Substitutions in a minibinder against a bacterial winged helix-turn-helix transcriptional regulator

The binder covers a helical surface of its target, a bacterial winged helix-turn-helix transcriptional regulator. Methionines and other nonpolar side chains run along this surface, bordered by acidic and basic residues.

Target sequence: MNGALRELKELRLLEALEEAPEARQVDLARRLGVAVGTVNWLLKRLASKGFIKVKRIGRWRWRYILTPQGMREKARLSMAYVRNSMALYREVRKEAQRLLEDVKLKGYSEILLCGEPGNDLIDVCRLTCLEQGVRPVTGDGEGKLPVLEVRGLQLCLKWPEIASN

Starting binder, 91 residues: MTKEEFLKVLEELREATKEARRIAKFSPANQENLAELKRLEQRALDLIKAIHDYFADNPEEKDKEIKKFMFYSLLIIMMNIDRMEAKIANQ

Co-folded model of the target and the binder:
Amino acid sequence: MNGALRELKELRLLEALEEAPEARQVDLARRLGVAVGTVNWLLKRLASKGFIKVKRIGRWRWRYILTPQGMREKARLSMAYVRNSMALYREVRKEAQRLLEDVKLKGYSEILLCGEPGNDLIDVCRLTCLEQGVRPVTGDGEGKLPVLEVRGLQLCLKWPEIASN
Amino acid sequence: MTKEEFLKVLEELREATKEARRIAKFSPANQENLAELKRLEQRALDLIKAIHDYFADNPEEKDKEIKKFMFYSLLIIMMNIDRMEAKIANQ
């Protein structure tokens, strides 16, 4: 596992522990998309570096407390994530611009924008829509407007059903 | 940093974003103004780091709206850099 991937998993783990300091390792593994053994290894690594403290609160229950040093490490990892993501944001903006040119050529001034809640690429697309003068809307306009869907790291443009002209 | 200094950091980020918009909209498309936009981007990253460090030291003051503000501020500056670069390339 390269250092950038490890740092992303460490960031996600620290975020998860901040939200749920008593989370079970199996639930953390599910959230992070890794094996339980990997979670255990990451927790031991964070503890050995002084970023978390591990406190027994029951027979099979543990509390993972971010130390002040751990909170600062989370901040550092967050900034690294921001920097690493900027190239992706630029590429998504370029693709959105290209798709929106087609939308405008077909005479639309509005577009349905959708994707999973919390996906940063939705906001990249929203700002690009506003930049291009195409109003991004949400809701039940399917079949009436083109749809720009954010699926993972990809954009999908779907045209409304149109009767033959 | 103090709360007062933190609020000044937020205002400075807002001002950097406004200045980036102003330059991209009104200034000539050239390498000097592109460099100024890139300096504003680095300034914004430094201010965002200060905000993250403040919340690390004051976790009870975390605020989802400030997180959004940081994200949008950086995107706006990035978009204006890209727009300046595109104008220069088309000369």

Binder helix 2 lies along target Met71, Met79 and Met86, while helix 3 reaches target Tyr89, Arg90, Arg93 and the stretch from Asp120 to Glu131. All structures and binding changes described here are computed predictions, not measurements. Each design is made from and compared with the current lead, initially the starting binder.

(1) In the presence of Arg21Ile, predicted binding appears essentially unaffected. Position 21 lies in binder helix 1, where neither side chain makes a persistent contact with the target. The starting binder remains the current lead.

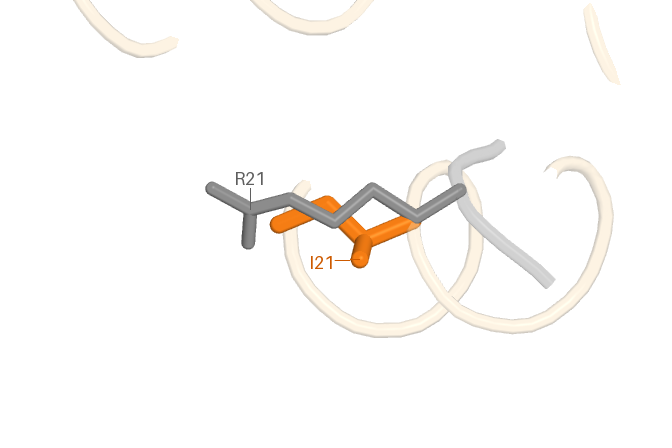
Arg21Ile, with the old side chain gray and the new one orange; target residues, blue in close-ups, are too distant to be drawn here. In every panel, a dashed line is a polar contact in that particular model; only those that persist from model to model count as bonds in the text.

(2) Ala56Ser is predicted to make a much looser binder. In binder helix 2, alanine rests against target Met71, whereas serine instead hydrogen bonds to target Lys74. Binder Leu45 also gains contact with target Met79. These additions apparently do not compensate for losing a small nonpolar contact, and alanine is retained.

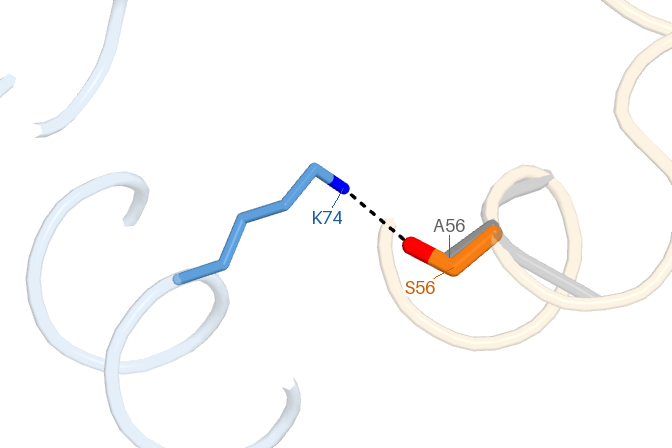
Ala56Ser with target Lys74, the old binder superimposed on the new pose.

(3) The Met79Leu variant is expected to bind much worse. In helix 3, binder Met79 touches target Arg93, Leu127 and Glu131; with leucine, the binder cannot be placed reliably. A shorter, branched side chain may be unable to span these residues as flexible methionine does. The current lead stands.

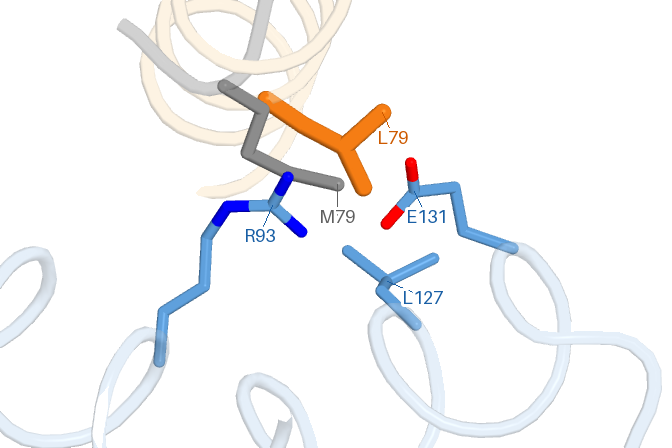
Met79Leu with target Arg93, Leu127 and Glu131.

(4) With Ala56Val, modelled binding appears diminished. Valine preserves the contact with target Met71 and adds one with target Arg72, yet is not retained. Its penalty is smaller than that of serine, suggesting that this position prefers a nonpolar group but has little room for branching.

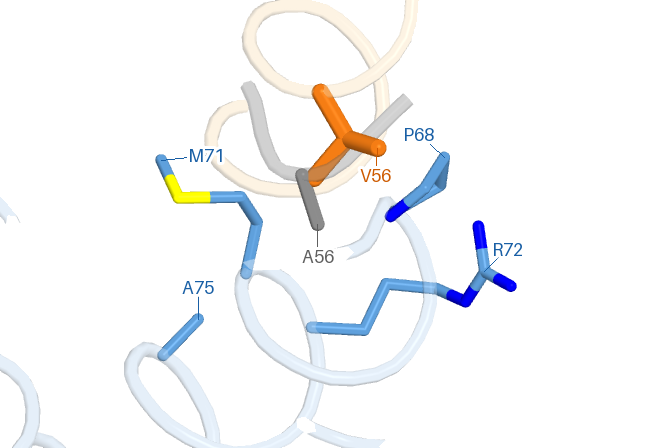
Ala56Val with target Pro68, Met71, Arg72 and Ala75.

(5) Asn80Gln is predicted to make a tighter binder. Neither amide side chain at this helix 3 position contacts the target consistently, and binder Met78 loses its contact with target Tyr89. The contacts do not explain the gain. This design becomes the current lead.

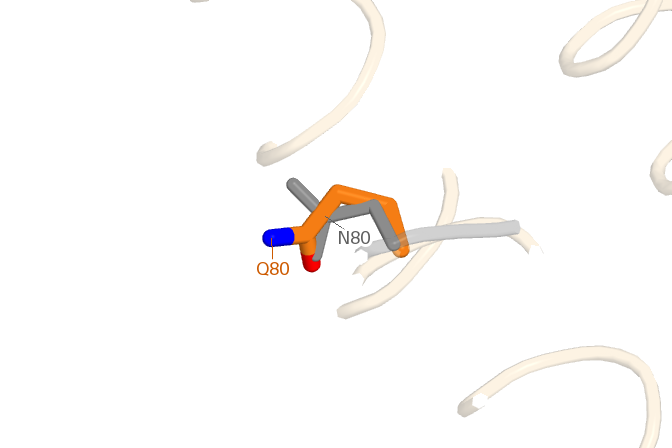
Asn80Gln, with no target residue near enough to be drawn.

(6) For Lys49Asn/Ala56Glu, the prediction is much weaker binding. In the current lead, these helix 2 residues meet target Met79 and Met71, respectively; the variant has no dependable binding arrangement. Asparagine lacks the long aliphatic stem of lysine, and glutamate brings bulk and charge to the alanine site. Either could be responsible, and neither is kept.

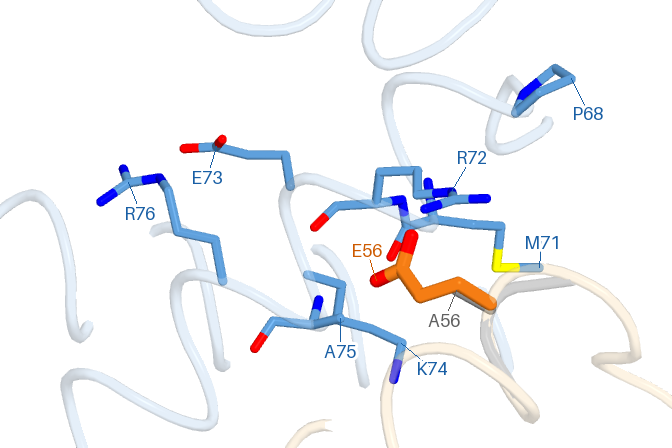
Ala56Glu, with the variant superimposed on the earlier pose, near target Pro68 and Met71 through Arg76.

(7) In the presence of Lys62Glu, computed binding appears greatly diminished. This binder loop lysine forms a salt bridge with target Glu18, although it also lies near the like charge of target Lys74. After the charge reversal, the binder adopts a different pose in which its Glu62 only grazes target Arg63. The altered loop charge may disfavor the original placement in this sequence context. The current lead is unchanged.

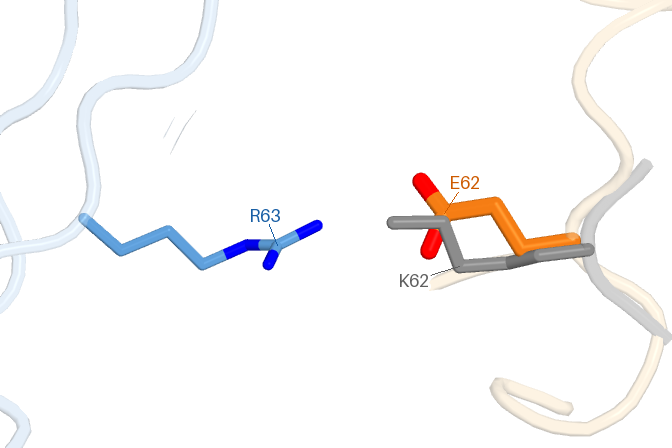
Lys62Glu with target Arg63, the old binder superimposed on the new pose.

(8) Ala56Ile/Asp82Glu is expected to loosen binding greatly. Beforehand, binder Ala56 touches target Met71, and Asp82 in binder helix 3 forms salt bridges with target Arg90 and Arg93. The variant cannot be positioned with confidence. Isoleucine may crowd the alanine site, and the longer glutamate may misplace its carboxylate, but their effects are not separated. Both are discarded.

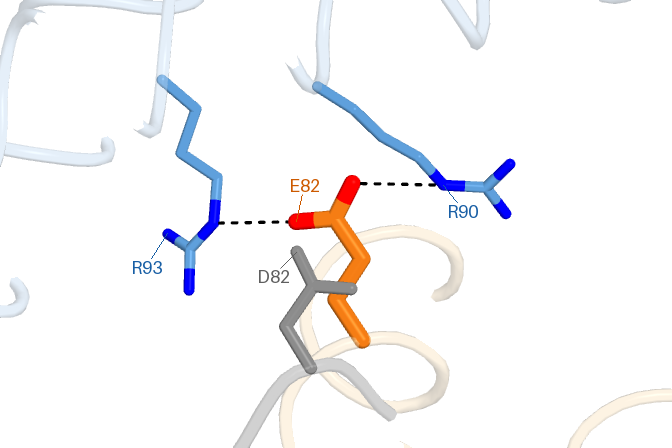
Asp82Glu with target Arg90 and Arg93.

(9) The Leu45Thr variant is predicted to bind much worse. This helix 2 position exchanges nonpolar contact with target Met86 for a hydrogen bond to target Arg83, and the binder shifts. Binder Glu41 loses target Met86 and its salt bridge to target Arg90, while binder His52 leaves target Ser78. New contacts from binder Phe71 and Ile76 to target Val82 and Leu127, respectively, seem insufficient compensation. Leucine probably helps seat helix 2 and is retained.

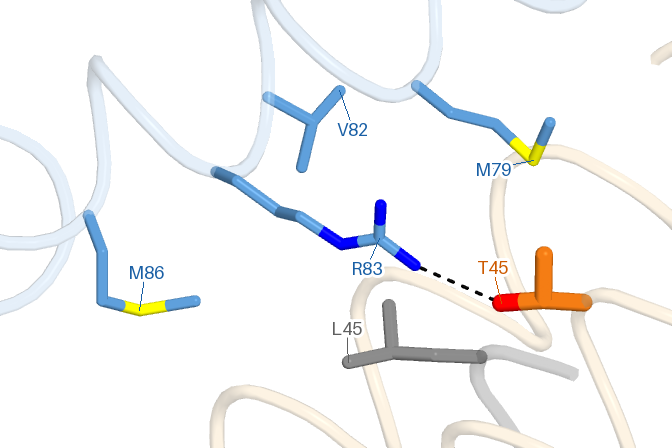
Leu45Thr with target Met79, Val82, Arg83 and Met86.

(10) With Gln42Glu/Lys62Glu, predicted binding appears enhanced. Binder position 62 switches its salt bridge from target Glu18 to target Lys74, leaving Glu18 as a nearby like charge. Position 42 in binder helix 2 has no persistent target contact before or after, and binder Arg83 loses its salt bridge to target Glu131. Because Lys62Glu alone is strongly unfavorable in design 7, its effect evidently depends on Gln42Glu, although these contacts do not show why. Both join Asn80Gln in the current lead.

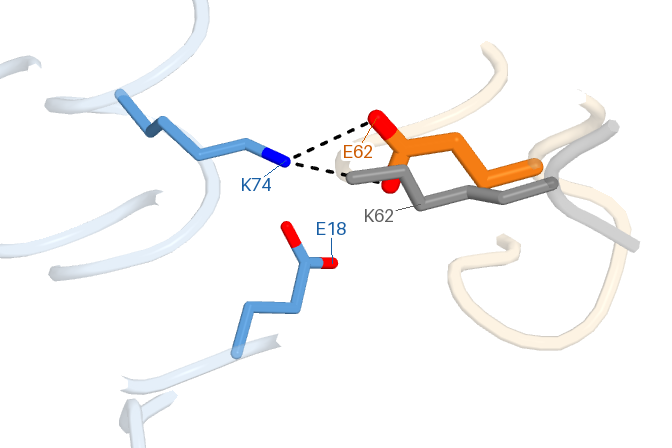
Lys62Glu with target Glu18 and Lys74.

(11) Glu41Asp/Phe71Ser is computed to make a far looser binder. In the current lead, Glu41 of helix 2 touches target Met86 and pairs with target Arg90, while Phe71 of helix 3 lies against target Tyr89, Asp120 and Asp123. No reliable complex emerges for the variant. Shortening the acid, removing the aromatic ring or both could account for the loss, and neither substitution is carried forward.

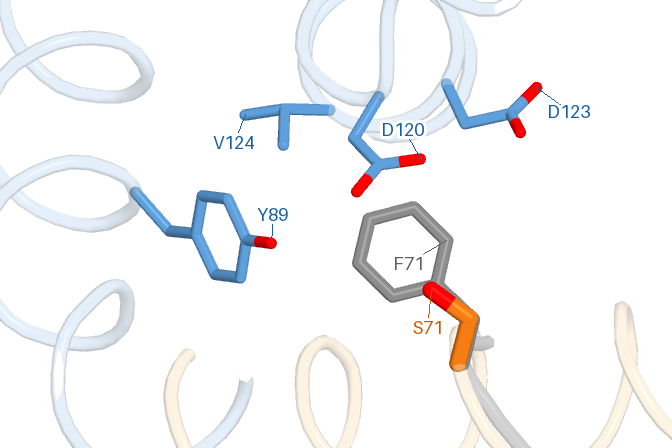
Phe71Ser, with the variant superimposed on the earlier pose, near target Tyr89, Asp120, Asp123 and Val124.

(12) The Leu45Ala/Met78Leu variant is expected to bind far more weakly. Binder Leu45 and Met78 converge on target Met86 from helices 2 and 3, and Met78 also touches target Arg90. The placement of the variant is uncertain. Trimming one side chain and branching the other plausibly disrupts this shared packing, though their contributions are unresolved. The current lead stands.

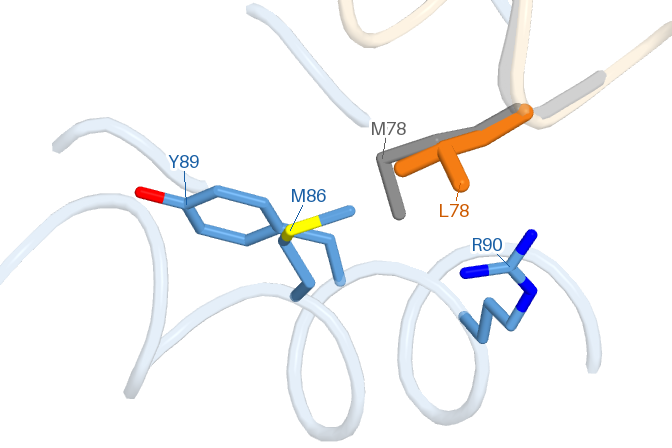
Met78Leu, with the variant superimposed on the earlier pose, near target Met86, Tyr89 and Arg90.

(13) In the presence of Lys49Pro/His52Trp, modelled binding appears sharply diminished. Both helix 2 positions lose target Met79, and position 52 also loses target Ala75, keeping only Ser78. As the binder shifts, its Glu41 and Leu45 leave target Met86, and its Ala56 leaves target Arg72. Proline may distort the helix, and tryptophan may be too large, but neither is tested alone. The pair is not kept.

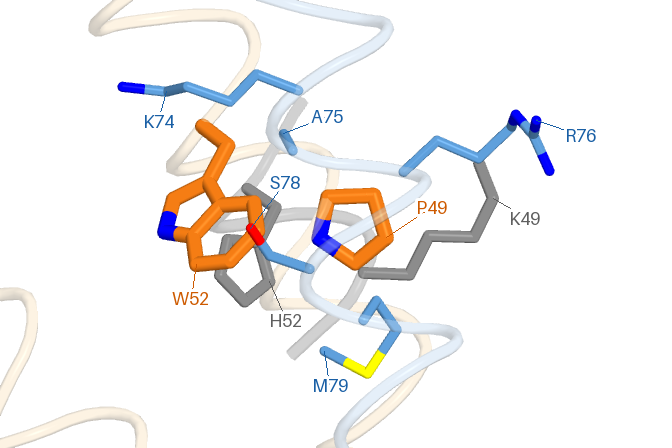
Lys49Pro/His52Trp with target Lys74, Ala75, Arg76, Ser78 and Met79.

(14) His52Phe is predicted to tighten binding. Phenylalanine preserves the contacts of histidine with target Ala75, Ser78 and Met79 and extends to target Val82. Binder Leu45 also gains contact with target Met79 as binder Ile48 loses it. A somewhat larger, nonpolar ring probably suits this mostly hydrophobic patch better than imidazole does. This design becomes the current lead.

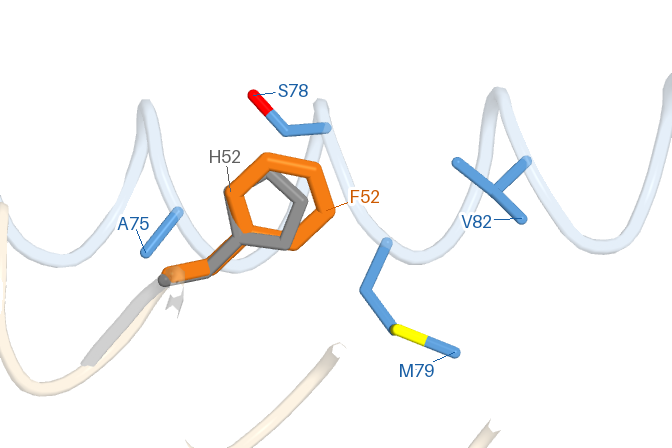
His52Phe with target Ala75, Ser78, Met79 and Val82.

(15) For Phe52Lys/Tyr72Lys, the prediction is weaker binding. Binder Lys52 hydrogen bonds to target Ser78 and still touches target Met79, but gives up target Ala75 and Val82. In helix 3, binder Lys72 keeps target Leu127 but loses the hydrogen bond and packing that tyrosine makes with target Asp123. A new salt bridge between binder Asp46 and target Arg83 apparently does not offset the combined loss of the rings. The current lead is unchanged.

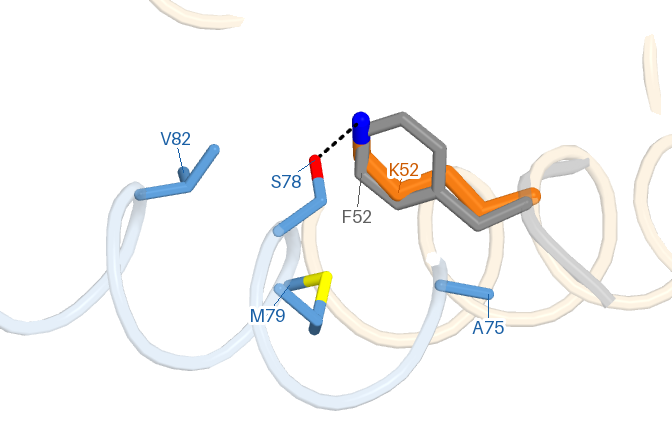
Phe52Lys with target Ala75, Ser78, Met79 and Val82.

The best design overall is design 14, which carries Gln42Glu/His52Phe/Lys62Glu/Asn80Gln and is predicted to bind much better than the starting binder. Its interface is modelled with confidence and includes a salt bridge from binder Glu42 to target Arg83, which is not seen when that substitution first enters.

Final binder: MTKEEFLKVLEELREATKEARRIAKFSPANQENLAELKRLEERALDLIKAIFDYFADNPEEEDKEIKKFMFYSLLIIMMQIDRMEAKIANQ

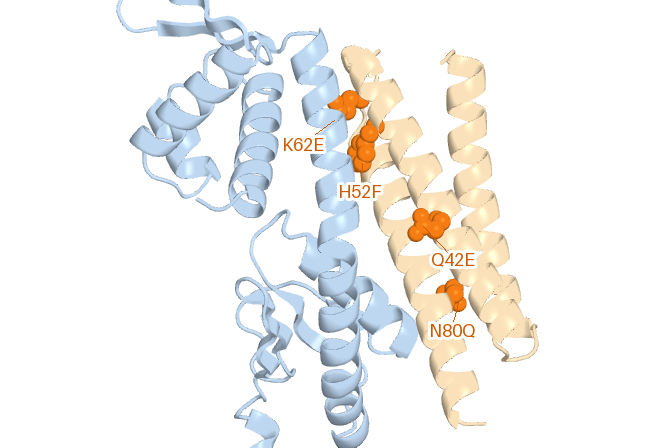
The final complex, with the target pale blue, the binder pale orange and side chains that differ from the start as orange spheres.

Against this target, the predictions favor closely fitted nonpolar side chains along the methionine-rich surface. On binder helix 2, these are a small Ala56 at target Met71, an aromatic Phe52 spanning target Ala75 to Val82, and Leu45 between target Met79 and Met86, with binder Lys49 also covering target Met79. On helix 3, the favored design keeps aromatic Phe71 and Tyr72, aliphatic Leu74 and Leu75, and flexible Met78 and Met79, of which only Met79 is tested individually.

Around this core, the favored binder places acidic Glu41, Glu42, Glu62 and Asp82 opposite target Arg90, Arg83, Lys74 and Arg93, respectively. Binder Glu62 is favorable only alongside Glu42, and Gln80 helps without a direct contact. The predictions disfavor polar or larger residues at binder position 56, threonine at 45 and leucine at 79. Paired substitutions also caution, less conclusively, against proline in helix 2 and against removing the interface rings. In these designs, a new hydrogen bond does not make up for lost nonpolar packing.